# Mutating a minibinder against a nitrate reductase chaperone

The surface this binder covers is a stretch of helices and loops where acidic side chains lie among nonpolar and aromatic ones. It belongs to the nitrate reductase molybdenum cofactor assembly chaperone of an Acidobacteriota bacterium, possibly just one domain of that protein.

Target sequence: MQTAELYDLLAAVVNYPGEDYARRVARCVEALAGLHPQSAVALGRFRDHIAPLSVEELQERYTRTFDMDPNCALDIGWHLFGENYDRGTFLVRMRQELRRHALAETQELPDHLTHVLAVLGRMAPDKADEFAAACVLPALEKIRAGLAGKDNPYKDVLDALAGLLGSRHNCLPEETLAATGVLPVLNGRELL

Starting binder, 63 residues with two helices: MLTKLEIFRILRKFFKEELFLLSVFINKAKKEGDEESKKLLKKLKEEKEIVKEIRDEVMELFK

In silico complex, binder last:
Amino acid sequence: MQTAELYDLLAAVVNYPGEDYARRVARCVEALAGLHPQSAVALGRFRDHIAPLSVEELQERYTRTFDMDPNCALDIGWHLFGENYDRGTFLVRMRQELRRHALAETQELPDHLTHVLAVLGRMAPDKADEFAAACVLPALEKIRAGLAGKDNPYKDVLDALAGLLGSRHNCLPEETLAATGVLPVLNGRELL
Amino acid sequence: MLTKLEIFRILRKFFKEELFLLSVFINKAKKEGDEESKKLLKKLKEEKEIVKEIRDEVMELFK
Repeated sequence: MQTAELYDLLAAVVNYPGEDYARRVARCVEALAGLHPQSAVALGRFRDHIAPLSVEELQERYTRTFDMDPNCALDIGWHLFGENYDRGTFLVRMRQELRRHALAETQELPDHLTHVLAVLGRMAPDKADEFAAACVLPALEKIRAGLAGKDNPYKDVLDALAGLLGSRHNCLPEETLAATGVLPVLNGRELL
Repeated sequence: MLTKLEIFRILRKFFKEELFLLSVFINKAKKEGDEESKKLLKKLKEEKEIVKEIRDEVMELFK
């Protein structure tokens, strides 16, 4: 499986649930089983948890988890820059990356994790590693912290994603967190 | 009829887009730096703060 195809499956798992959401989650579990078994196990628990849920129940849980709680927002620029105008620069850069790779924007902003994953799966390997280390993994850690101590099945989704991205981009979480003291907005032109 | 949650998502998307555009215009005005751009920059920053206040009030109504 090509990296872009895998990352598009991951993006589908963190997207607003449609009628085919459970099928896409199951497909992602299958893909991960041969690539990163630890992430496949975690996402498999999520797949099993959501199996009895209607699409409306999935949409409500998604919205309450990610859209109503700013600590868990999936817009990674929010976790990196907050409401600072530097997020505006990051958003413009993300829009440019989407266009570079002929990717359409959804109704989400360009810095939403769905867009970030699609771009990450298409970047040159060295740039993908830099972007993951400087931006994506540090933001993902803040999102995961927002779910810490909560009984929320989306914890398994975020754990699966963090495990896979850490493994594939050769990133250590603690080194990644230390590197965010020099945020991409200060070094944005070097990564985006 | 839209549910309370569906209305929340529509309004949140609306405010996200407005704040994004304001951030883009603020960055452009800052880069230009002339007197007209400085006056516009001040107005854009004031508008951004008002939009953020309204967003926060609206989000509280639909929690």

Every structure and binding outcome here comes from computation, not experiment. Each round mutates the binder and compares the variant with the parent, the best design so far, which is replaced only when a variant improves on it.

## Round 1: F20L/S23K

Is binding predicted to be lost with F20L/S23K?

Result: Yes, it declines. In the parent's first helix, F20 rests against target L91, R95 and L109, while S23 grazes target G88. The variant cannot be placed reliably. Leucine may underfill the patch, or lysine may crowd its neighbours.

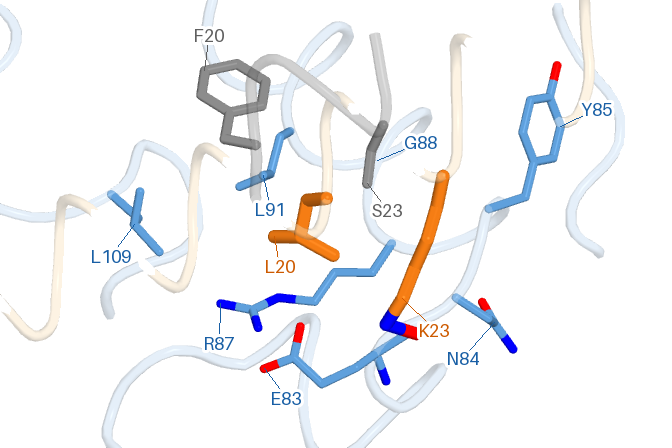
F20L/S23K near target G88, L91 and L109, with old side chains gray, new ones orange and target residues blue. Dashes in these pictures mark polar contacts in a single prediction; the text follows the consensus of the predictions, so the two can differ.

## Round 2: R9Y/K16V

I need predicted binding at least as good as the parent's. Does R9Y/K16V clear that bar?

Result: No, it falls short. On the first helix, R9 forms salt bridges with target D67 and E108, and K16 with target D75 and E108. The new pose is uncertain, but removing two positive charges from this acidic area is a plausible cause.

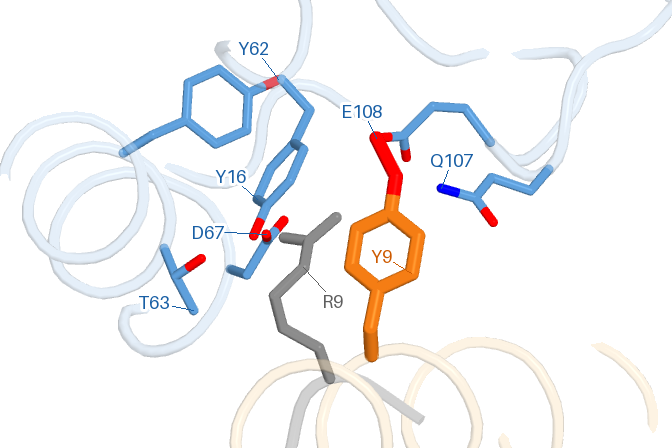
R9Y near target Y16, T63, D67 and E108.

## Round 3: R12D/K16M

Is the target expected to be bound less tightly after R12D/K16M?

Result: No, about equally tightly. Position 12 trades packing on target D67 for a like charge beside it. M16 loses the salt bridges but keeps contact with target L109. Binder K13 now pairs with target D67 and E108, which may compensate. The parent stays.

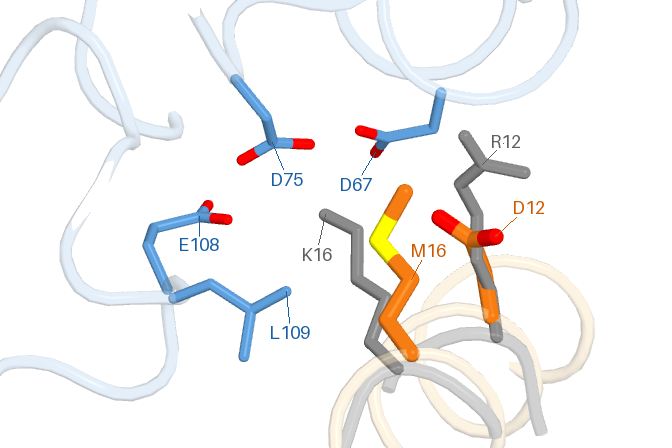
R12D/K16M near target D67, D75, E108 and L109.

## Round 4: F8V/R55M

Would the F8V/R55M variant be predicted to bind more weakly than the parent, or more strongly?

Result: More weakly, most likely. F8 lies against target T63, D67 and M68, and R55, on the second helix, pairs with target E83. No dependable pose emerges. Valine has less reach and methionine has no charge, so either could be responsible.

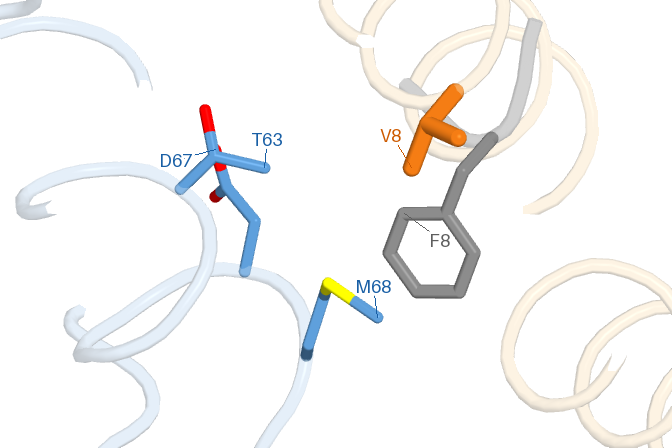
F8V near target T63, D67 and M68.

## Round 5: F8L/F20M

Claim: F8L/F20M is a better predicted binder than the parent. Agree or disagree?

Result: Disagree; it is worse. The rings against target M68 and L91 both give way to nonaromatic side chains, and the binder's placement becomes doubtful. Nonpolar character alone seems insufficient at one or both sites.

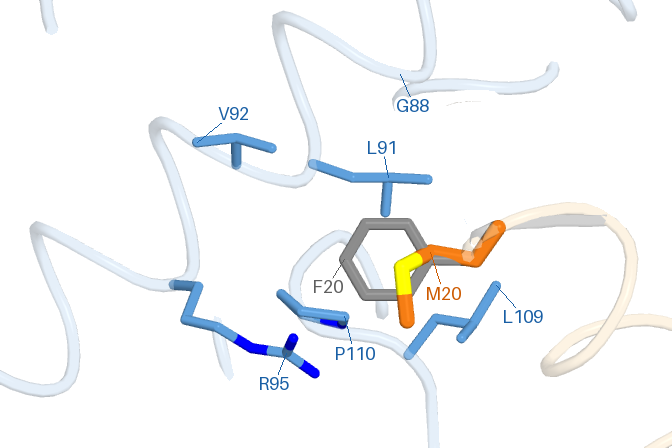
F20M, laid onto the earlier design's pose, near target L91, V92, R95 and L109.

## Round 6: R12Q/E17V

Does R12Q/E17V cost the design predicted binding?

Result: Yes, it drops. In the parent, R12 leans on target D67, and E17, a turn or so along the helix, only brushes target L109. With no trustworthy pose for the variant, contacts cannot explain the decline.

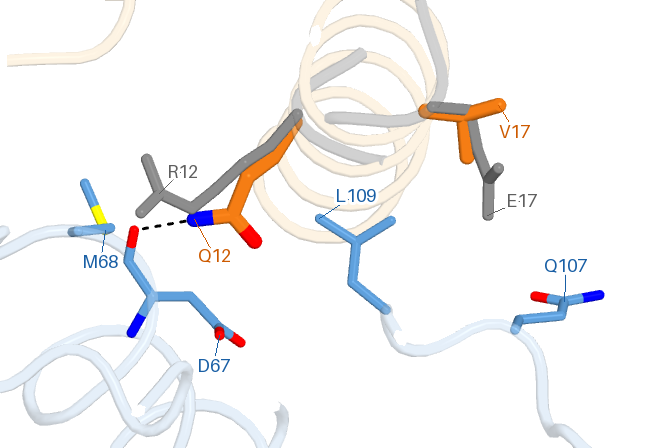
R12Q/E17V near target D67, Q107 and L109.

## Round 7: R12H/K52N

The bar is the parent's predicted binding. Does R12H/K52N reach it?

Result: No, it falls below. Histidine replaces the arginine beside target D67, and asparagine removes a second-helix lysine that pairs with target E83. The pose is unresolved. Since R12 is dispensable in round 3, suspicion leans toward K52N, without proof.

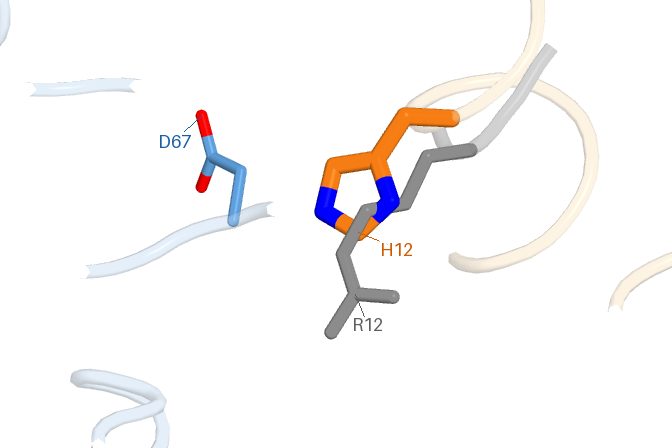
R12H beside target D67.

## Round 8: S23A/K48F

Will the modelled grip on the target loosen after S23A/K48F?

Result: No, it becomes far tighter. On the second helix, K48 hydrogen-bonds to the backbone of target E83; F48 instead packs against target E83 and Y85. A23 lightly touches target Y85 and G88.

Binder K45 also reaches target Y85, F20 gains target V92, and R9 hydrogen-bonds to target T63. Binder K30 leaves target Y85, and K52 loses its salt bridge. Aromatic packing on the tyrosine is an attractive explanation, though neither mutation is tested alone. This variant becomes the parent.

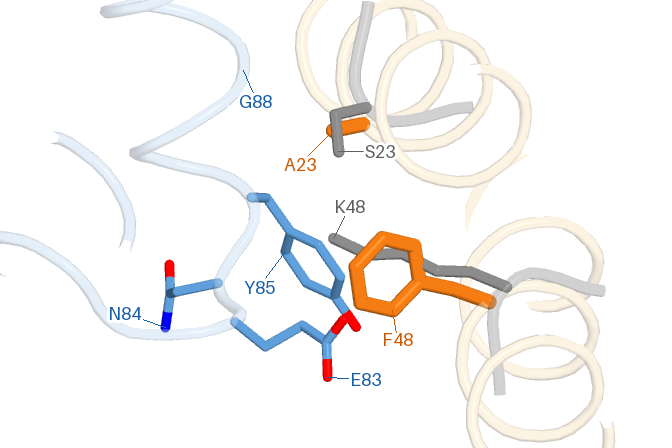
S23A/K48F near target E83, Y85 and G88.

## Round 9: F15Y/R55K

Is F15Y/R55K expected to bind more weakly or more strongly than the parent?

Result: Far more weakly, most likely. Position 15 has no steady target contact before or after, and K55 keeps the salt bridge to target E83. Binder R9 loses its hydrogen bond to target T63, but other contacts appear, so the interface changes do not explain so large a fall.

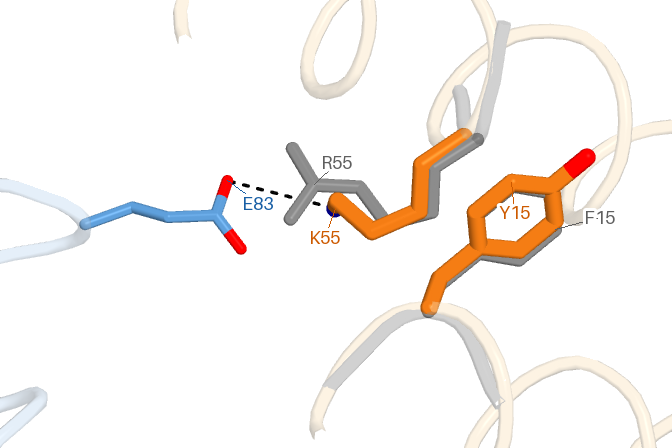
F15Y/R55K with target E83.

## Round 10: E17F/D34S

Claim: E17F/D34S improves on the parent's predicted binding. Agree or disagree?

Result: Disagree; it binds worse. F17 spreads over target Q107, E108 and L109, where glutamate hardly made contact. Loop position 34 has no lasting target contact either way. However, binder F8 loses its packing and R9 its hydrogen bond at target T63, and K16 loses its salt bridge to target E108. These losses may outweigh the new packing.

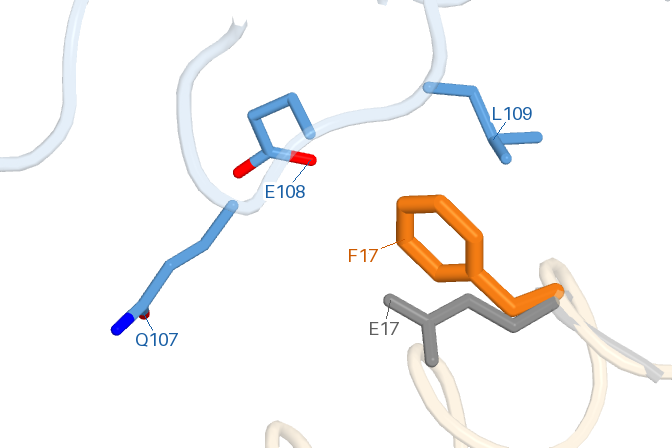
E17F near target Q107, E108 and L109.

## Round 11: R12L/E17F

Is predicted binding lost with R12L/E17F?

Result: No, it is gained. L12 still packs on target D67 but gives up the salt bridges that R12 makes in this parent to target D67 and E108. F17 again covers target Q107, E108 and L109, and binder K13 pairs with target E108.

The R9 hydrogen bond and the K16 bridge to target E108 disappear as in round 10, so those losses need not be decisive. The value of F17 seems to depend on the accompanying mutation. Both mutations carry forward.

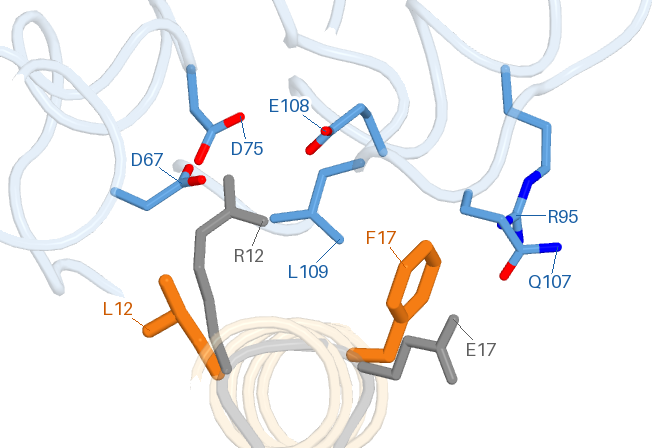
R12L/E17F near target D67, Q107, E108 and L109.

## Round 12: R9M/R55T

I need a design predicted to match or beat the parent. Does R9M/R55T qualify?

Result: No, it falls far short. The mutations remove the arginines that pair with target D67 and E108 on one side and target E83 on the other. No credible pose remains. As in rounds 2 and 4, lost charge pairing is a reasonable suspect.

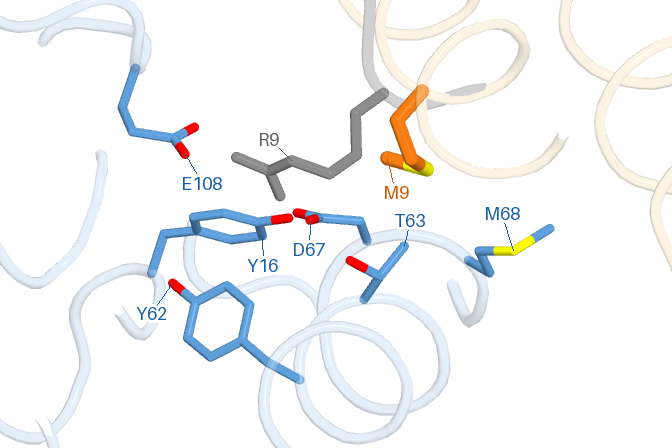
R9M near target Y16, T63, D67 and E108.

## Round 13: K16N/L19N

Is the target predicted to be held less tightly after K16N/L19N?

Result: Yes, far less tightly. K16 pairs with target D75 and packs on target L109, whereas N16 merely skims target E83 and L109. Position 19 stays in slight contact with target E83. Binder R9 loses its packing on target T63, and F20 on target V92. Given that methionine is tolerated in round 3, a long side chain at 16 may matter more than charge, though L19N could also be responsible.

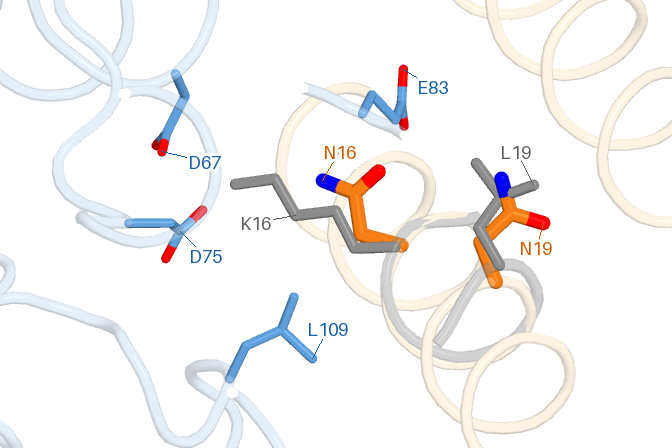
K16N/L19N near target D75, E83 and L109.

## Round 14: I26K/K52Q

Would I26K/K52Q give weaker or stronger computed binding?

Result: Much weaker, most likely. In the parent, first-helix I26 sits against target Y85 and K52 against target E83. The variant's position is too uncertain to read. A charge may suit the tyrosine's nonpolar surroundings poorly, but K52Q could contribute too.

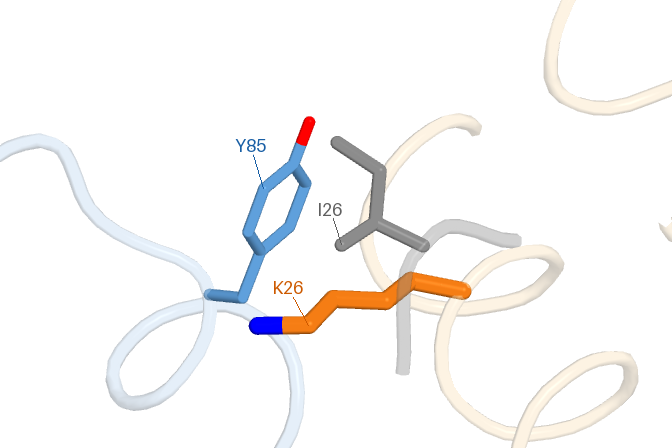
I26K beside target Y85.

## Round 15: L12I/K13L

Claim: L12I/K13L is predicted to bind better than the parent. Agree or disagree?

Result: Agree, it binds better. I12 keeps the packing on target D67. L13 exchanges a salt bridge with target E108 for packing on target Q107 and E108. Binder K16 gains a bridge to target D67, while R9 slips off target T63. Even polar target residues have carbon stems to pack against, which may explain why leucine fits. This variant is the new parent.

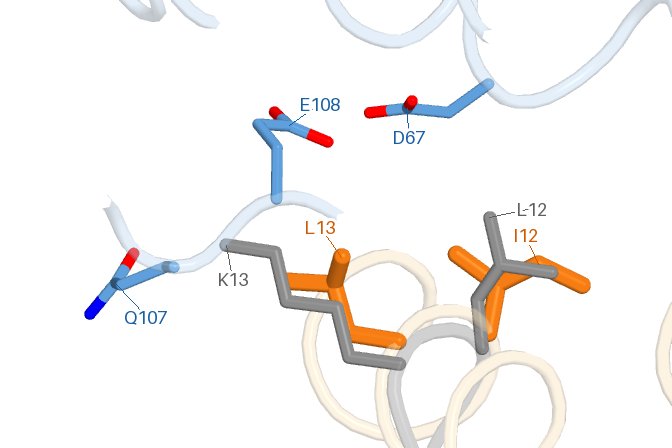
L12I/K13L near target D67, Q107 and E108.

## Round 16: K31A/M59F

Is any predicted binding lost with K31A/M59F?

Result: No, it is roughly preserved. First-helix position 31 makes no consistent target contact, and second-helix F59 covers target M68 and P70 as methionine does. The ring finds no new partners, and binder K16 loses its bridge to target D67. The parent is kept.

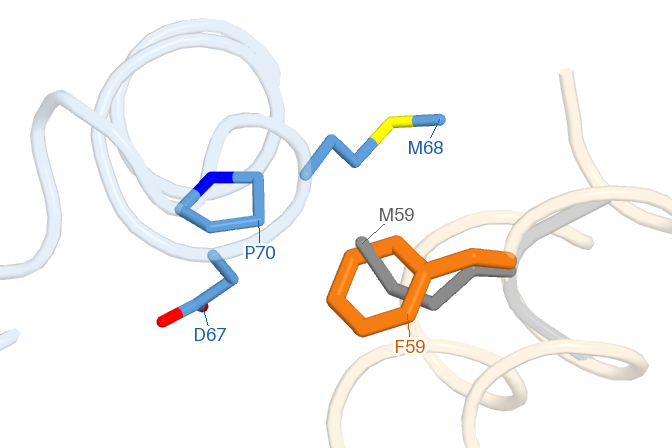
M59F near target D67, M68 and P70.

## Round 17: I26D/F62Y

I need at least the parent's predicted binding. Does I26D/F62Y deliver it?

Result: No, it misses by a wide margin. Aspartate replaces the isoleucine against target Y85, and tyrosine replaces a phenylalanine near the binder's end that just reaches target M68. The pose is unreliable. Together with round 14, this suggests that position 26 dislikes either charge, though neither round isolates it.

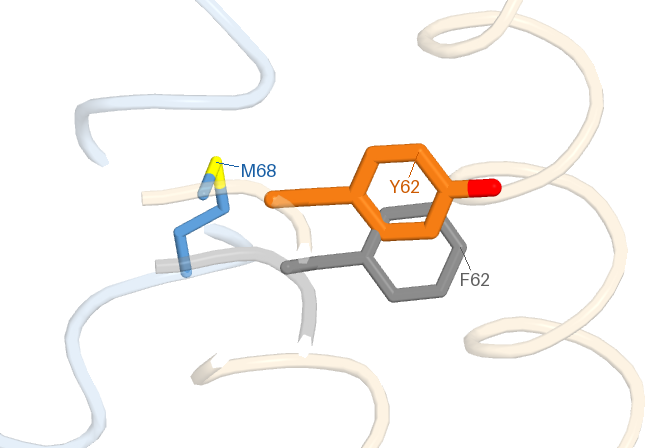
F62Y beside target M68.

## What this target wants from a binder

The best design comes from round 15 and carries R12I/K13L/E17F/S23A/K48F relative to the start. Its predicted binding is far better, and its interface is modelled with confidence.

Final sequence: MLTKLEIFRILILFFKFELFLLAVFINKAKKEGDEESKKLLKKLKEEFEIVKEIRDEVMELFK

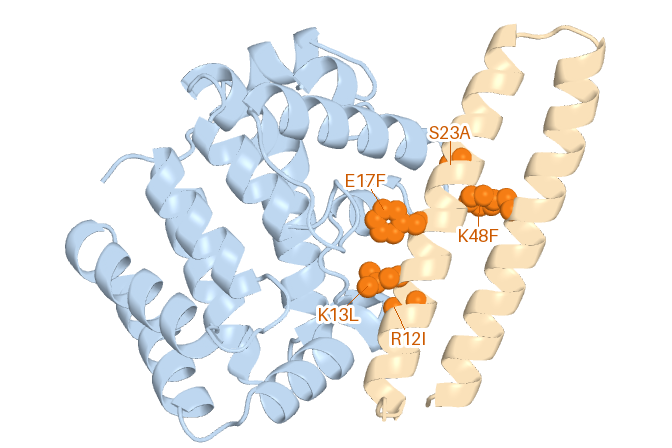
The final complex, with the target pale blue, the binder pale orange and side chains that differ from the start as orange spheres.

Because mutations come in pairs, preferences at single positions are inferences. The predictions favor nonpolar packing in three areas. Binder L5, F8 and M59 cover the region around target M68. L13, F17 and F20 cover the target loop from Q107 to P110, with F20 also reaching target L91, V92 and R95. I26 and F48 lie against target Y85, beside binder N27, which hydrogen-bonds to that residue's backbone and to target T89.

They also favor long, positive side chains facing the acids: binder R9 toward target D67 and E108, K16 toward target D67 and D75, and K52 and R55 toward target E83. Not every acid-facing position needs a charge, since the best design has aliphatic residues at 12 and 13.

The predictions argue against giving up the rings at 8 and 20, replacing the arginines at 9 and 55, shortening the side chains at 16 and 52, or placing a charge at 26.